Researcher: The target is a DUF5666 domain-containing protein from Streptomyces sp. t39, possibly just one domain of it: MAVVHLGHHQAPAVGTTIDRVHAGATVSATVTLRSIRPTHSGRAAGVVTALAGGKSTIVTFSADAYRRHARILTPGTRLIVRGQVTDIDRQRVLDVRAAVEVTV

The starting nanobody is: QVQLQESGGGLVQPGGSLRLSCAASGSIFRYDFEGWYRQAPGKQRELVAAIFDDGDPIYADSVKGRFTISRDNAKNTVYLQMNSLKPEDTAVYYCTAGTLAGQQRYWGQGTQVTVSS

This is the structural model for those sequences.
């Protein structure tokens, strides 16, 4: 389960919290990257989990965001990600705009 | 070449405060992110706080409510205000900055913060 923090004002994390966050909201979360793959047009998609839970969340990257963060997007890496919650094909996802490694 | 210089570390008692500064110099003054990491003996270097180019800061859970990161763009300087310091905050604190054009990450040499009675 990813712990989701809304903008500058934090909200408590709940179960499948990204599913209960308003689409369009900008959030930050501490996650572990489980997988990442290029998709089309330079874009990428991946799966993350919270460190304490096993629940998966789908993340997406625009081509620019993927290029900007490619060096740190290695499966197994603990990250803090920031992005916008959106729906793609009736699936709630996190469209990541920025990411940083928790440890180096 | 970009150089980052930390200052403001030192010895402080529990409950005390310090302000760290990180001044950047060199040919690149715009970064996609800037931040602070710390490393205690025998541990990995870990995130303390960061600012991305959209302006909102992020913090490790262990420092939320006690530490504040800020940036003065005119001075090309990032600050870490550390309040309510605890012995567990003892570490070398490193400033970092990164550009995604060329995928470069820069680090300062570190400044020691020691919180002890």
């Amino acid at each position: 389960m990813a712990v989701v923090h809304l903008g500058h004002h934090q909200a408590p994390a709940v179960g499948t919290t990204i599913d209960r966050v308003h689409a369009g909201a900008t959030v930050s979360a501490t996650v572990t990257l489980r997988s990442i793959r290029p998709t089309h047009s330079g874009r990428a998609a991946g799966v993350v989990t919270a460190l304490a839970g096993g629940k998966s969340t789908i993340v997406t990257f625009s081509a620019d965001a993927y290029r900007r963060h490619a060096r740190i997007l290695t499966p197994g890496t603990r990250l803090i990600v920031r992005g916008q919650v959106t729906d793609i094909d009736r699936q709630r996802v996190l469209d990541v705009r920025a990411a940083v490694e928790v440890t180096v | 070449q970009v150089q980052l210089q930390e200052s403001g570390g030192g010895l402080v008692q529990p409950g005390g405060s310090l302000r760290l500064s990180c001044a950047a110099s060199g040919s690149i003054f715009r970064y996609d992110f800037e931040g602070w990491y710390r490393q205690a003996p025998g541990k990995q270097r870990e995130l303390v706080a960061a600012i991305f180019d959209d302006g909102d800061p992020i913090y490790a859970d262990s420092v939320k409510g006690r530490f504040t990161i800020s940036r003065d763009n005119a001075k090309n300087t990032v600050y870490l205000q550390m309040n309510s310091l605890k012995p567990e905050d003892t570490a070398v604190y490193y400033c970092t900055a990164g550009t995604l054009a060329g995928q470069q990450r820069y680090w300062g040499q570190g400044t020691q913060v020691t919180v002890s009675s």

Modeller: All structures and binding effects here are computed rather than measured, so they may be mistaken.

Researcher: Numbering each chain sequentially, the first step swaps the nanobody's E34→M in CDR1, I58→Y in CDR2 and Q103→G in CDR3. What happens?

Modeller: It underperforms badly in silico, so the starting design remains the baseline. Originally, I58 rests against target I80, Q103 lies against target R71, and E34 has no stable partner. The variant cannot be placed reliably on the target, and no single swap can be blamed.

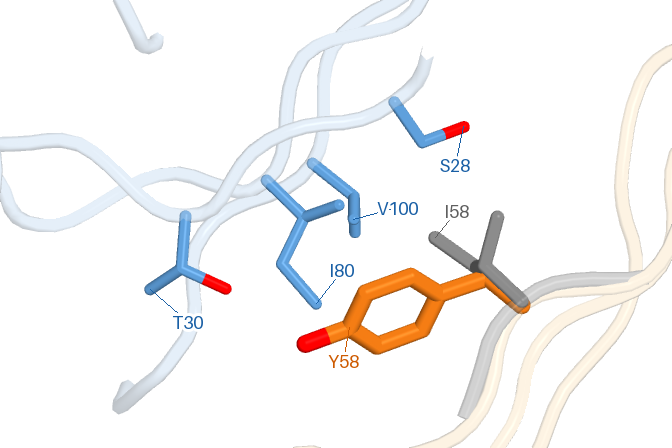
I58→Y is overlaid on the earlier pose near target S28, T30, I80 and V100, with the old side chain gray, the new one orange and target residues blue. Each close-up shows one of several predicted models, with close polar atoms joined by dashes; some don't hold up in repeat predictions, and the text doesn't count them.

Researcher: What about F52→L with I58→R, both in CDR2?

Modeller: The pair is far inferior by the score and is dropped. F52 covers target A98, A99 and V100, while I58 meets target I80. A smaller side chain and a new charge may suit this nonpolar patch poorly, but there is no dependable structure to confirm that.

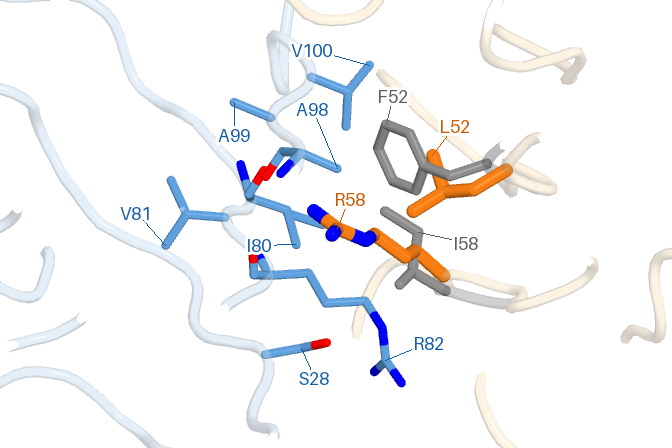
F52→L and I58→R are overlaid on the earlier pose beside target I80, R82, A98 and V100.

Researcher: And I58→H, together with L100→D and Q104→D in CDR3?

Modeller: The calculation favors this set, which becomes the baseline. H58 keeps the contact with target I80, reaches target A29 and hydrogen-bonds to target S28 and T30, as isoleucine's side chain cannot. D100 only grazes target R68, where leucine nestled, and D104 brushes target R71, where glutamine had no steady contact. The binder's D32 also gains a salt bridge to R68. Added negative charge plausibly suits this arginine-rich helix, though the swaps share the credit.

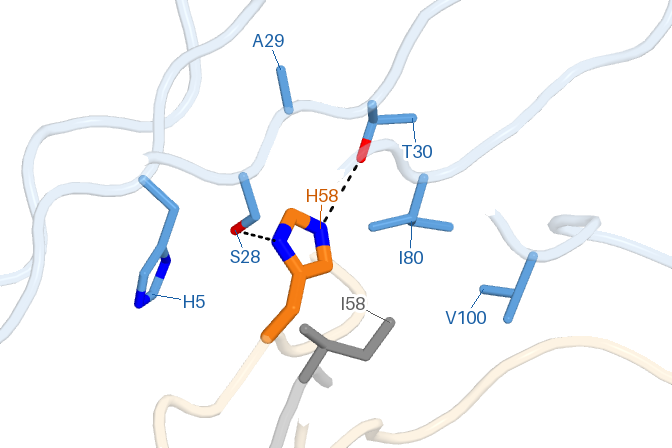
I58→H is shown with target S28, A29, T30 and I80.

Researcher: How does D56→Y in CDR2 fare?

Modeller: It outperforms the baseline in silico and is carried forward. Aspartate formed a salt bridge with target R82, whereas tyrosine lies against both that arginine and target S28. Elsewhere, the binder's R105 gains a salt bridge to target E101, and H58 eases away from target S28 and A29. The salt bridge at 56 is evidently expendable, although these contacts do not establish that the ring itself causes the gain.

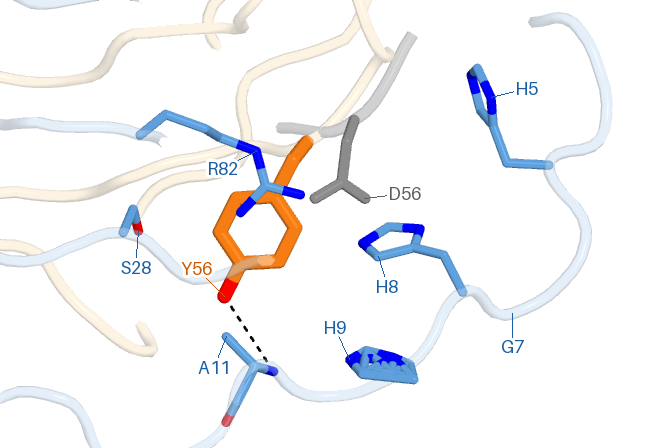
D56→Y appears near target H5, S28 and R82.

Researcher: Suppose we combine D32→M in CDR1 with F52→L and D100→A.

Modeller: That is strongly disfavored by the calculation, and the baseline stands. In the baseline, D32 pairs with target R68 and hydrogen-bonds to target H69, F52 sits on target I80, R82 and A98, and D100 skims R68. The variant has no trustworthy pose. F52→L again accompanies a large setback, but it is not isolated.

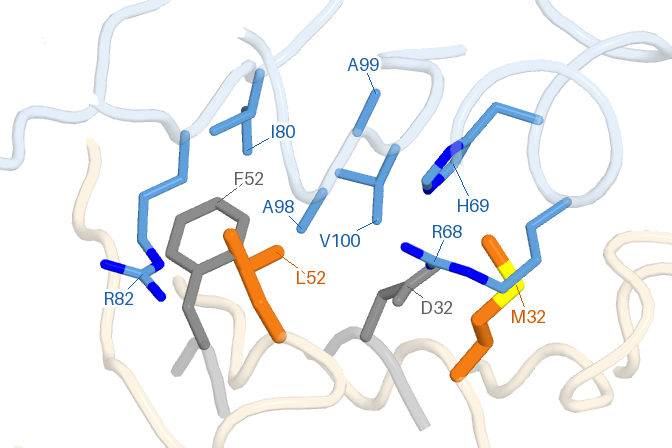
D32→M and F52→L are shown with target R68, H69, I80, R82 and A98.

Researcher: What does Y56→G do by itself?

Modeller: The score is about level, so tyrosine stays. Glycine gives up the packing on target S28 and hardly reaches target R82. The binder shifts, and H58 settles onto target S28, A29 and T30, while other contacts go, including D32's salt bridge to target R68. H58 may be compensating. Since glycine does about as well as tyrosine, the earlier gain might owe something to removing aspartate.

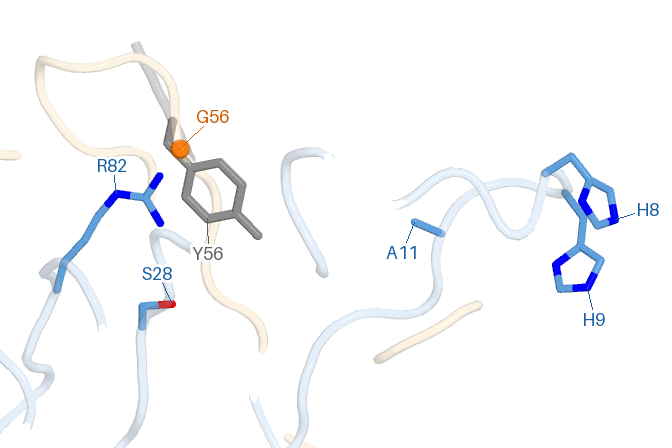
Y56→G is drawn alongside target S28 and R82.

Researcher: And D54→Q, also in CDR2?

Modeller: It ties with the baseline in silico and is not kept. D54 forms salt bridges with target R82 and R97, while neutral glutamine finds no lasting partner. The pose moves, Y56 loses its packing, and the binder's D100 replaces D32 in pairing with target R68. That rearrangement may offset the losses.

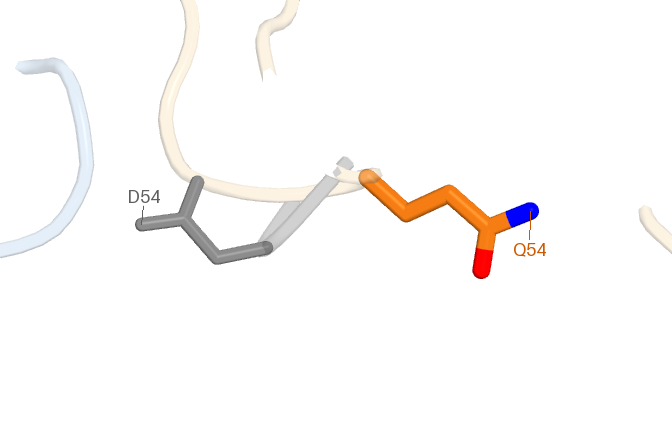
D54→Q is shown with the old binder overlaid on the new pose and no target residue near enough to draw.

Researcher: How about F52→E alone?

Modeller: It is inferior by the score, so phenylalanine stays. Glutamate makes a salt bridge to target R82 and still touches target A98, but loses the ring's contact with target I80. The pose shifts, and D54 loses its bridge to target R97. I infer that this spot needs a broad nonpolar surface more than another charge, even a complementary one.

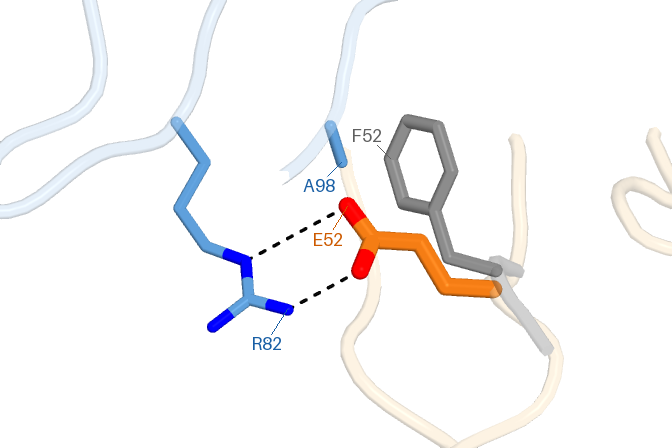
F52→E is shown by target R82 and A98, with the old binder overlaid on the new pose.

Researcher: What comes of F52→K and Y56→S, plus A101→G in CDR3?

Modeller: The combination underperforms by a wide margin in silico and is discarded. It removes both rings that lie against target R82, along with alanine's faint touch on target R67 and R68. No credible pose emerges. Lysine beside R82 could be repelled, but the swaps cannot be separated.

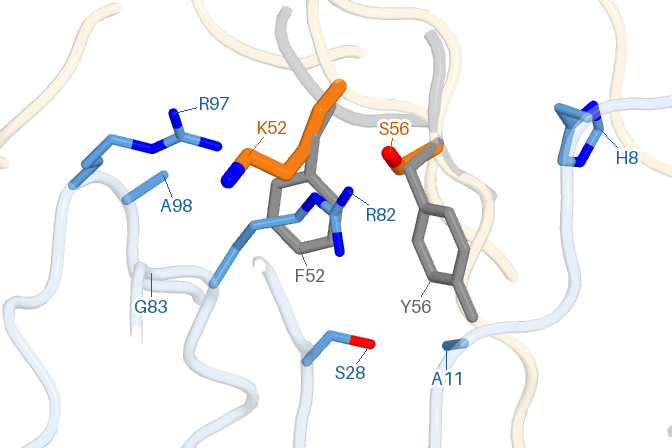
F52→K and Y56→S are overlaid on the earlier pose near target S28, R82, R97 and A98.

Researcher: Take F33→W in CDR1 with H58→M.

Modeller: The calculation has no real preference, and the baseline holds. Like phenylalanine, W33 rests on target V100, and it adds a hydrogen bond to the backbone of target A99. M58 keeps the contact with target I80 but trades histidine's hydrogen bond to target S28 for simple packing. Either the changes cancel or neither matters much.

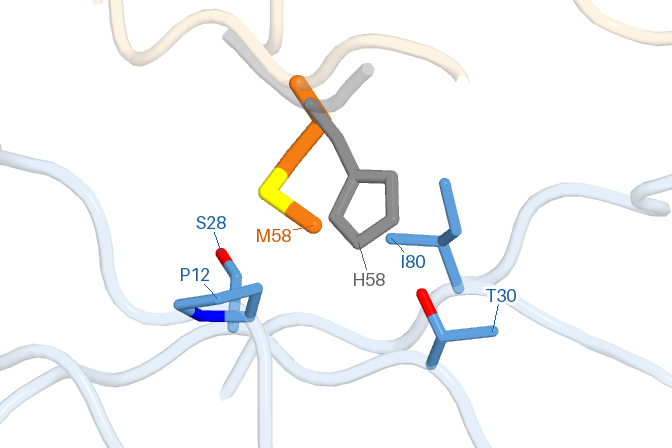
H58→M is shown among target S28, T30 and I80.

Researcher: And H58→N with A101→S?

Modeller: They score about the same as the baseline and are left behind. N58 still meets target I80, without the hydrogen bond to target S28. S101 grazes target R68, much as alanine grazed that helix. Histidine, methionine and asparagine all touch I80, suggesting that this contact may matter more than the hydrogen bond.

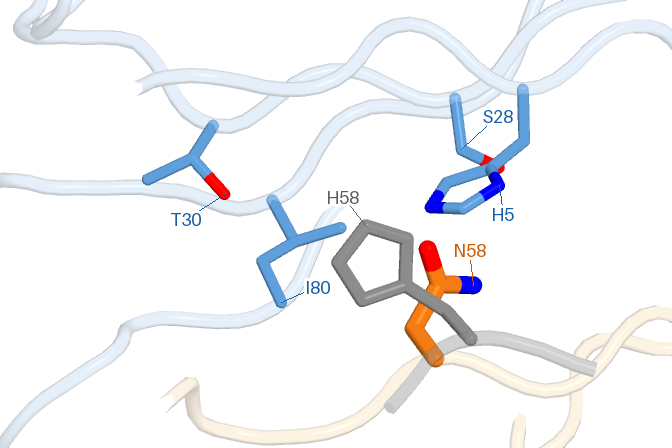
H58→N is drawn with target S28, T30 and I80.

Researcher: What about D54→H and Y56→F, with G102→A in CDR3?

Modeller: In silico it is a draw, so none is adopted. H54 loses the salt bridges to target R82 and R97, and A102 loses glycine's light touch on the target helix. F56 stays on R82 and, as the binder shifts, meets target L6 and T26 instead of S28. Again the binder's D100 takes over target R68 from D32, which may cushion the loss at 54.

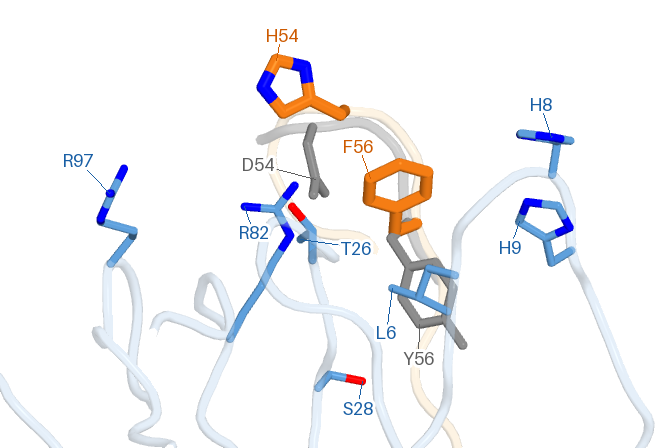
D54→H and Y56→F appear with target L6, T26, R82 and R97.

Researcher: How do Y56→T and D100→E fare together?

Modeller: They are disfavored by the calculation, leaving the baseline in place. Threonine holds neither target S28 nor R82, and E100, though longer than aspartate, still only skims target R68. D54 also loses its bridge to target R97. Because glycine is tolerated at 56, losing the ring is not a sufficient explanation, and the cause remains unclear.

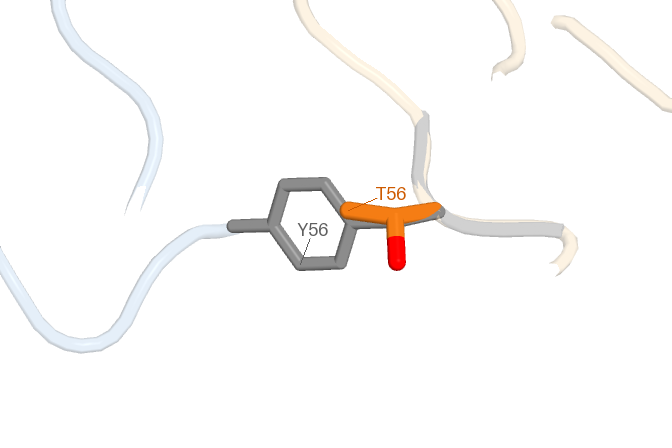
Y56→T is shown with the old binder overlaid on the new pose and no target residue within drawing range.

Researcher: What happens with D32→Y and, in CDR2, P57→T?

Modeller: This pair is superior by the score and becomes the baseline. Y32 gives up aspartate's salt bridge to target R68 and hydrogen bond to target H69, and instead lies against both residues and target A98. An aromatic ring can pack along arginine and histidine, and here it spans helix and strand. Neither proline nor threonine at 57 makes steady contact, but removing proline could affect the loop, so tyrosine cannot take sole credit.

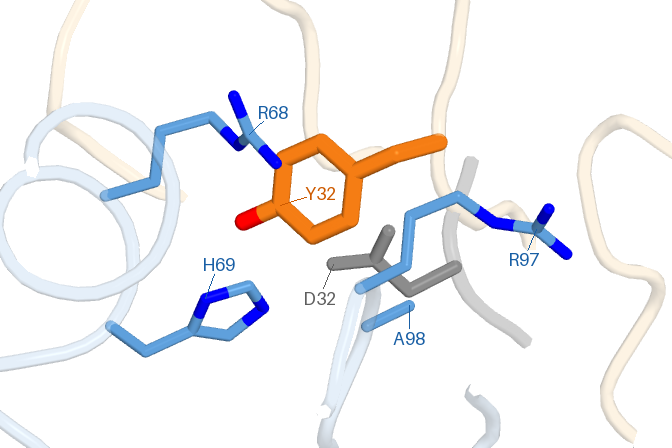
D32→Y is shown with target R68, H69, R97 and A98.

Researcher: On that baseline, what about Y56→G with T99→D and Q103→R in CDR3?

Modeller: The set is neither favored nor disfavored, and is not retained. Glycine again has little contact with target R82, while H58 moves onto target S28 and A29. D99 grazes target R68 just as threonine does. R103 extends glutamine's contact with target R67 to R68 and forms a backbone hydrogen bond with target R71, but nearness to that arginine's like charge may cancel any benefit.

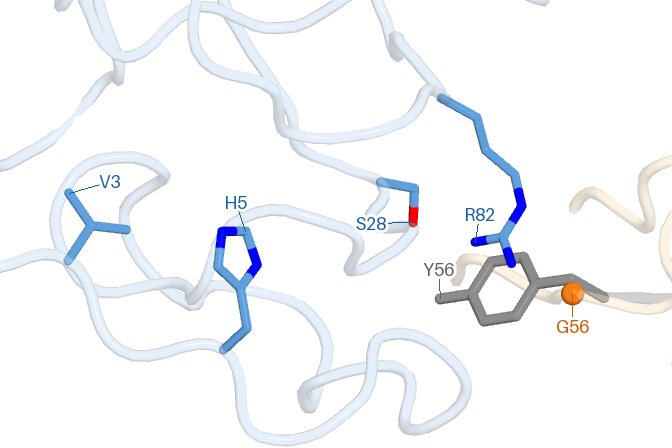
Y56→G is drawn near target H5, S28 and R82.

Researcher: And D54→L alone?

Modeller: Leucine underperforms in silico, so aspartate stays. The salt bridges to target R82 and R97 vanish, and leucine makes no stable contact. The binder's D53 picks up R82, apparently without making up the loss. Glutamine and histidine were tolerated on the previous baseline, so the lesson may be that this spot beside the arginines prefers a polar residue, not necessarily an acid.

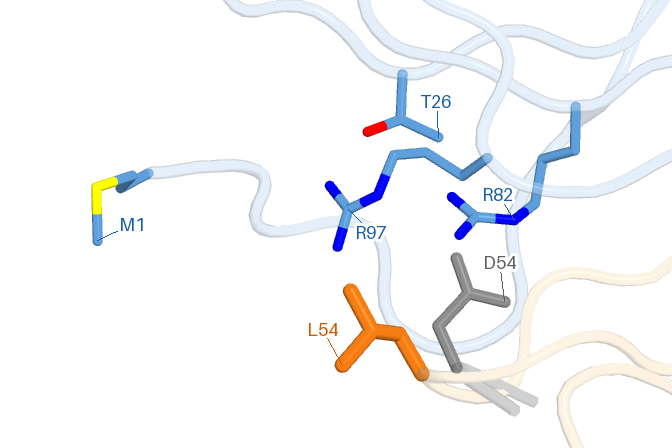
D54→L is shown with target T26, R82 and R97.

Researcher: What does R105→A in CDR3 do?

Modeller: The score is essentially unchanged, and we keep arginine. Alanine loses the salt bridge to target E101, while the binder's framework Y37 gains packing against that glutamate. The bridge seems to contribute little overall, as is common for charge pairs that compete with water.

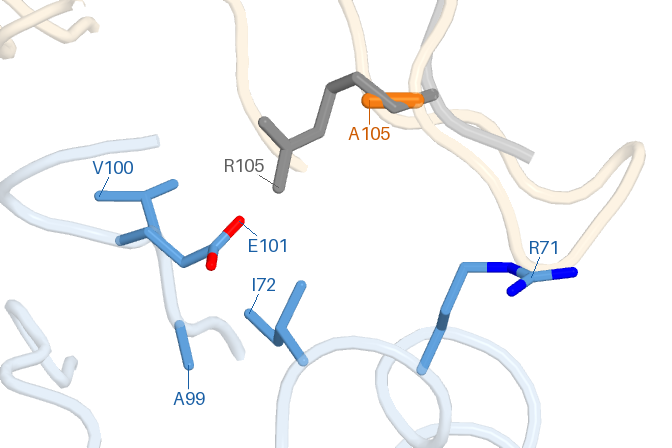
R105→A appears near target R71, I72 and E101.

Researcher: And Y56→F with R105→Q?

Modeller: They match the baseline in silico without displacing it. F56 preserves the contacts with target S28 and R82 and adds target H5, so tyrosine's hydroxyl looks dispensable. Q105 exchanges the bridge to target E101 for a hydrogen bond to target R71, again suggesting a tolerant position.

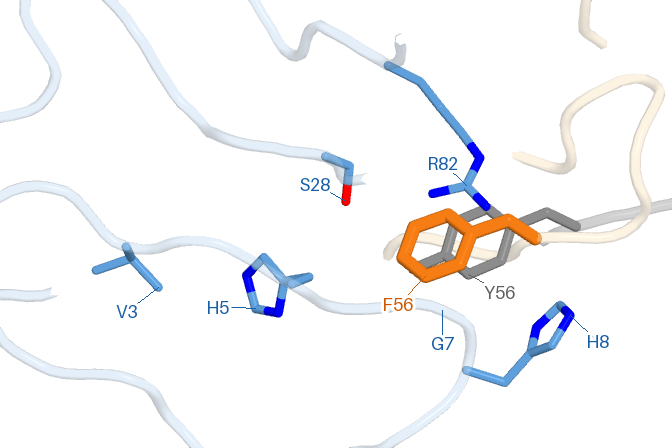
Y56→F is shown with target H5, S28 and R82.

Researcher: How does Q103→Y fare?

Modeller: The calculation rates it about equal, so glutamine remains. Glutamine lies against target R67, while tyrosine hydrogen-bonds to it and also reaches target R68. The contacts do not explain why this brings no gain.

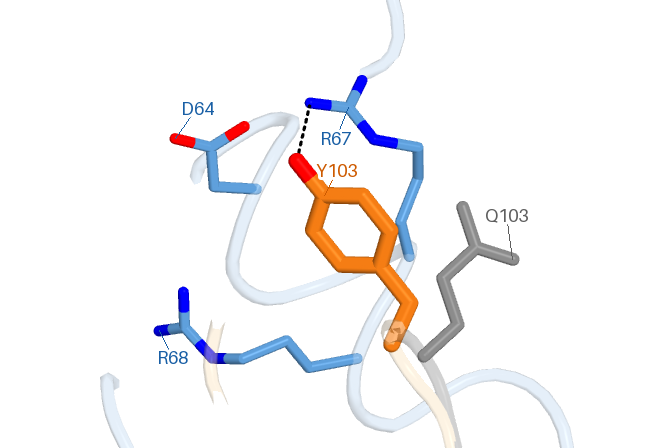
Q103→Y is drawn with target D64, R67 and R68.

Researcher: Which design is best overall?

Modeller: The baseline carrying D32→Y, D56→Y, P57→T, I58→H, L100→D and Q104→D. It is far superior to the start by the score, and its interface is predicted with confidence. Its sequence is: QVQLQESGGGLVQPGGSLRLSCAASGSIFRYYFEGWYRQAPGKQRELVAAIFDDGYTHYADSVKGRFTISRDNAKNTVYLQMNSLKPEDTAVYYCTAGTDAGQDRYWGQGTQVTVSS

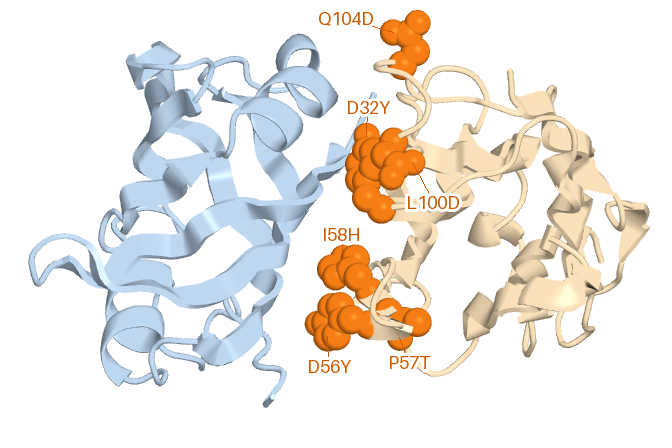
The whole final complex has the target in pale blue, the binder in pale orange and the side chains that differ from the start as orange spheres.

Researcher: So what does this target want from a binder?

Modeller: The predictions favor a binder that grips the target's C-terminal stretch with its framework and covers the adjoining strands and helix with its loops. Binder R45 and L47 make backbone hydrogen bonds with target V104 and V102, Y37 bonds to the backbone of target E101, Q44 meets target T103, and W107 rests on V104. No swap tests these framework positions.

In the loops, the predictions favor phenylalanine at 52, over target R82 and A98, and an aromatic at 33 on target V100. Tyrosine at 32, arriving with T57, suits target R68 and H69. Position 54 appears to want a polar side chain, with aspartate pairing with target R82 and R97. Position 58 accepts histidine, methionine or asparagine against target I80. Tyrosine at 56 does better than aspartate, though phenylalanine and glycine also serve. Acids at 100 and 104 arrive in a favored set, with D104 ultimately bridging to target R71, while 103 and 105 tolerate several side chains.

The predictions argue against replacing F52 or putting leucine at 54. Tyrosine or arginine at 58, serine or threonine at 56, and glycine at 103 deserve caution, although they appear only in combinations. Despite the target's many arginines, a new salt bridge does not by itself ensure stronger predicted binding, particularly when it costs nonpolar packing.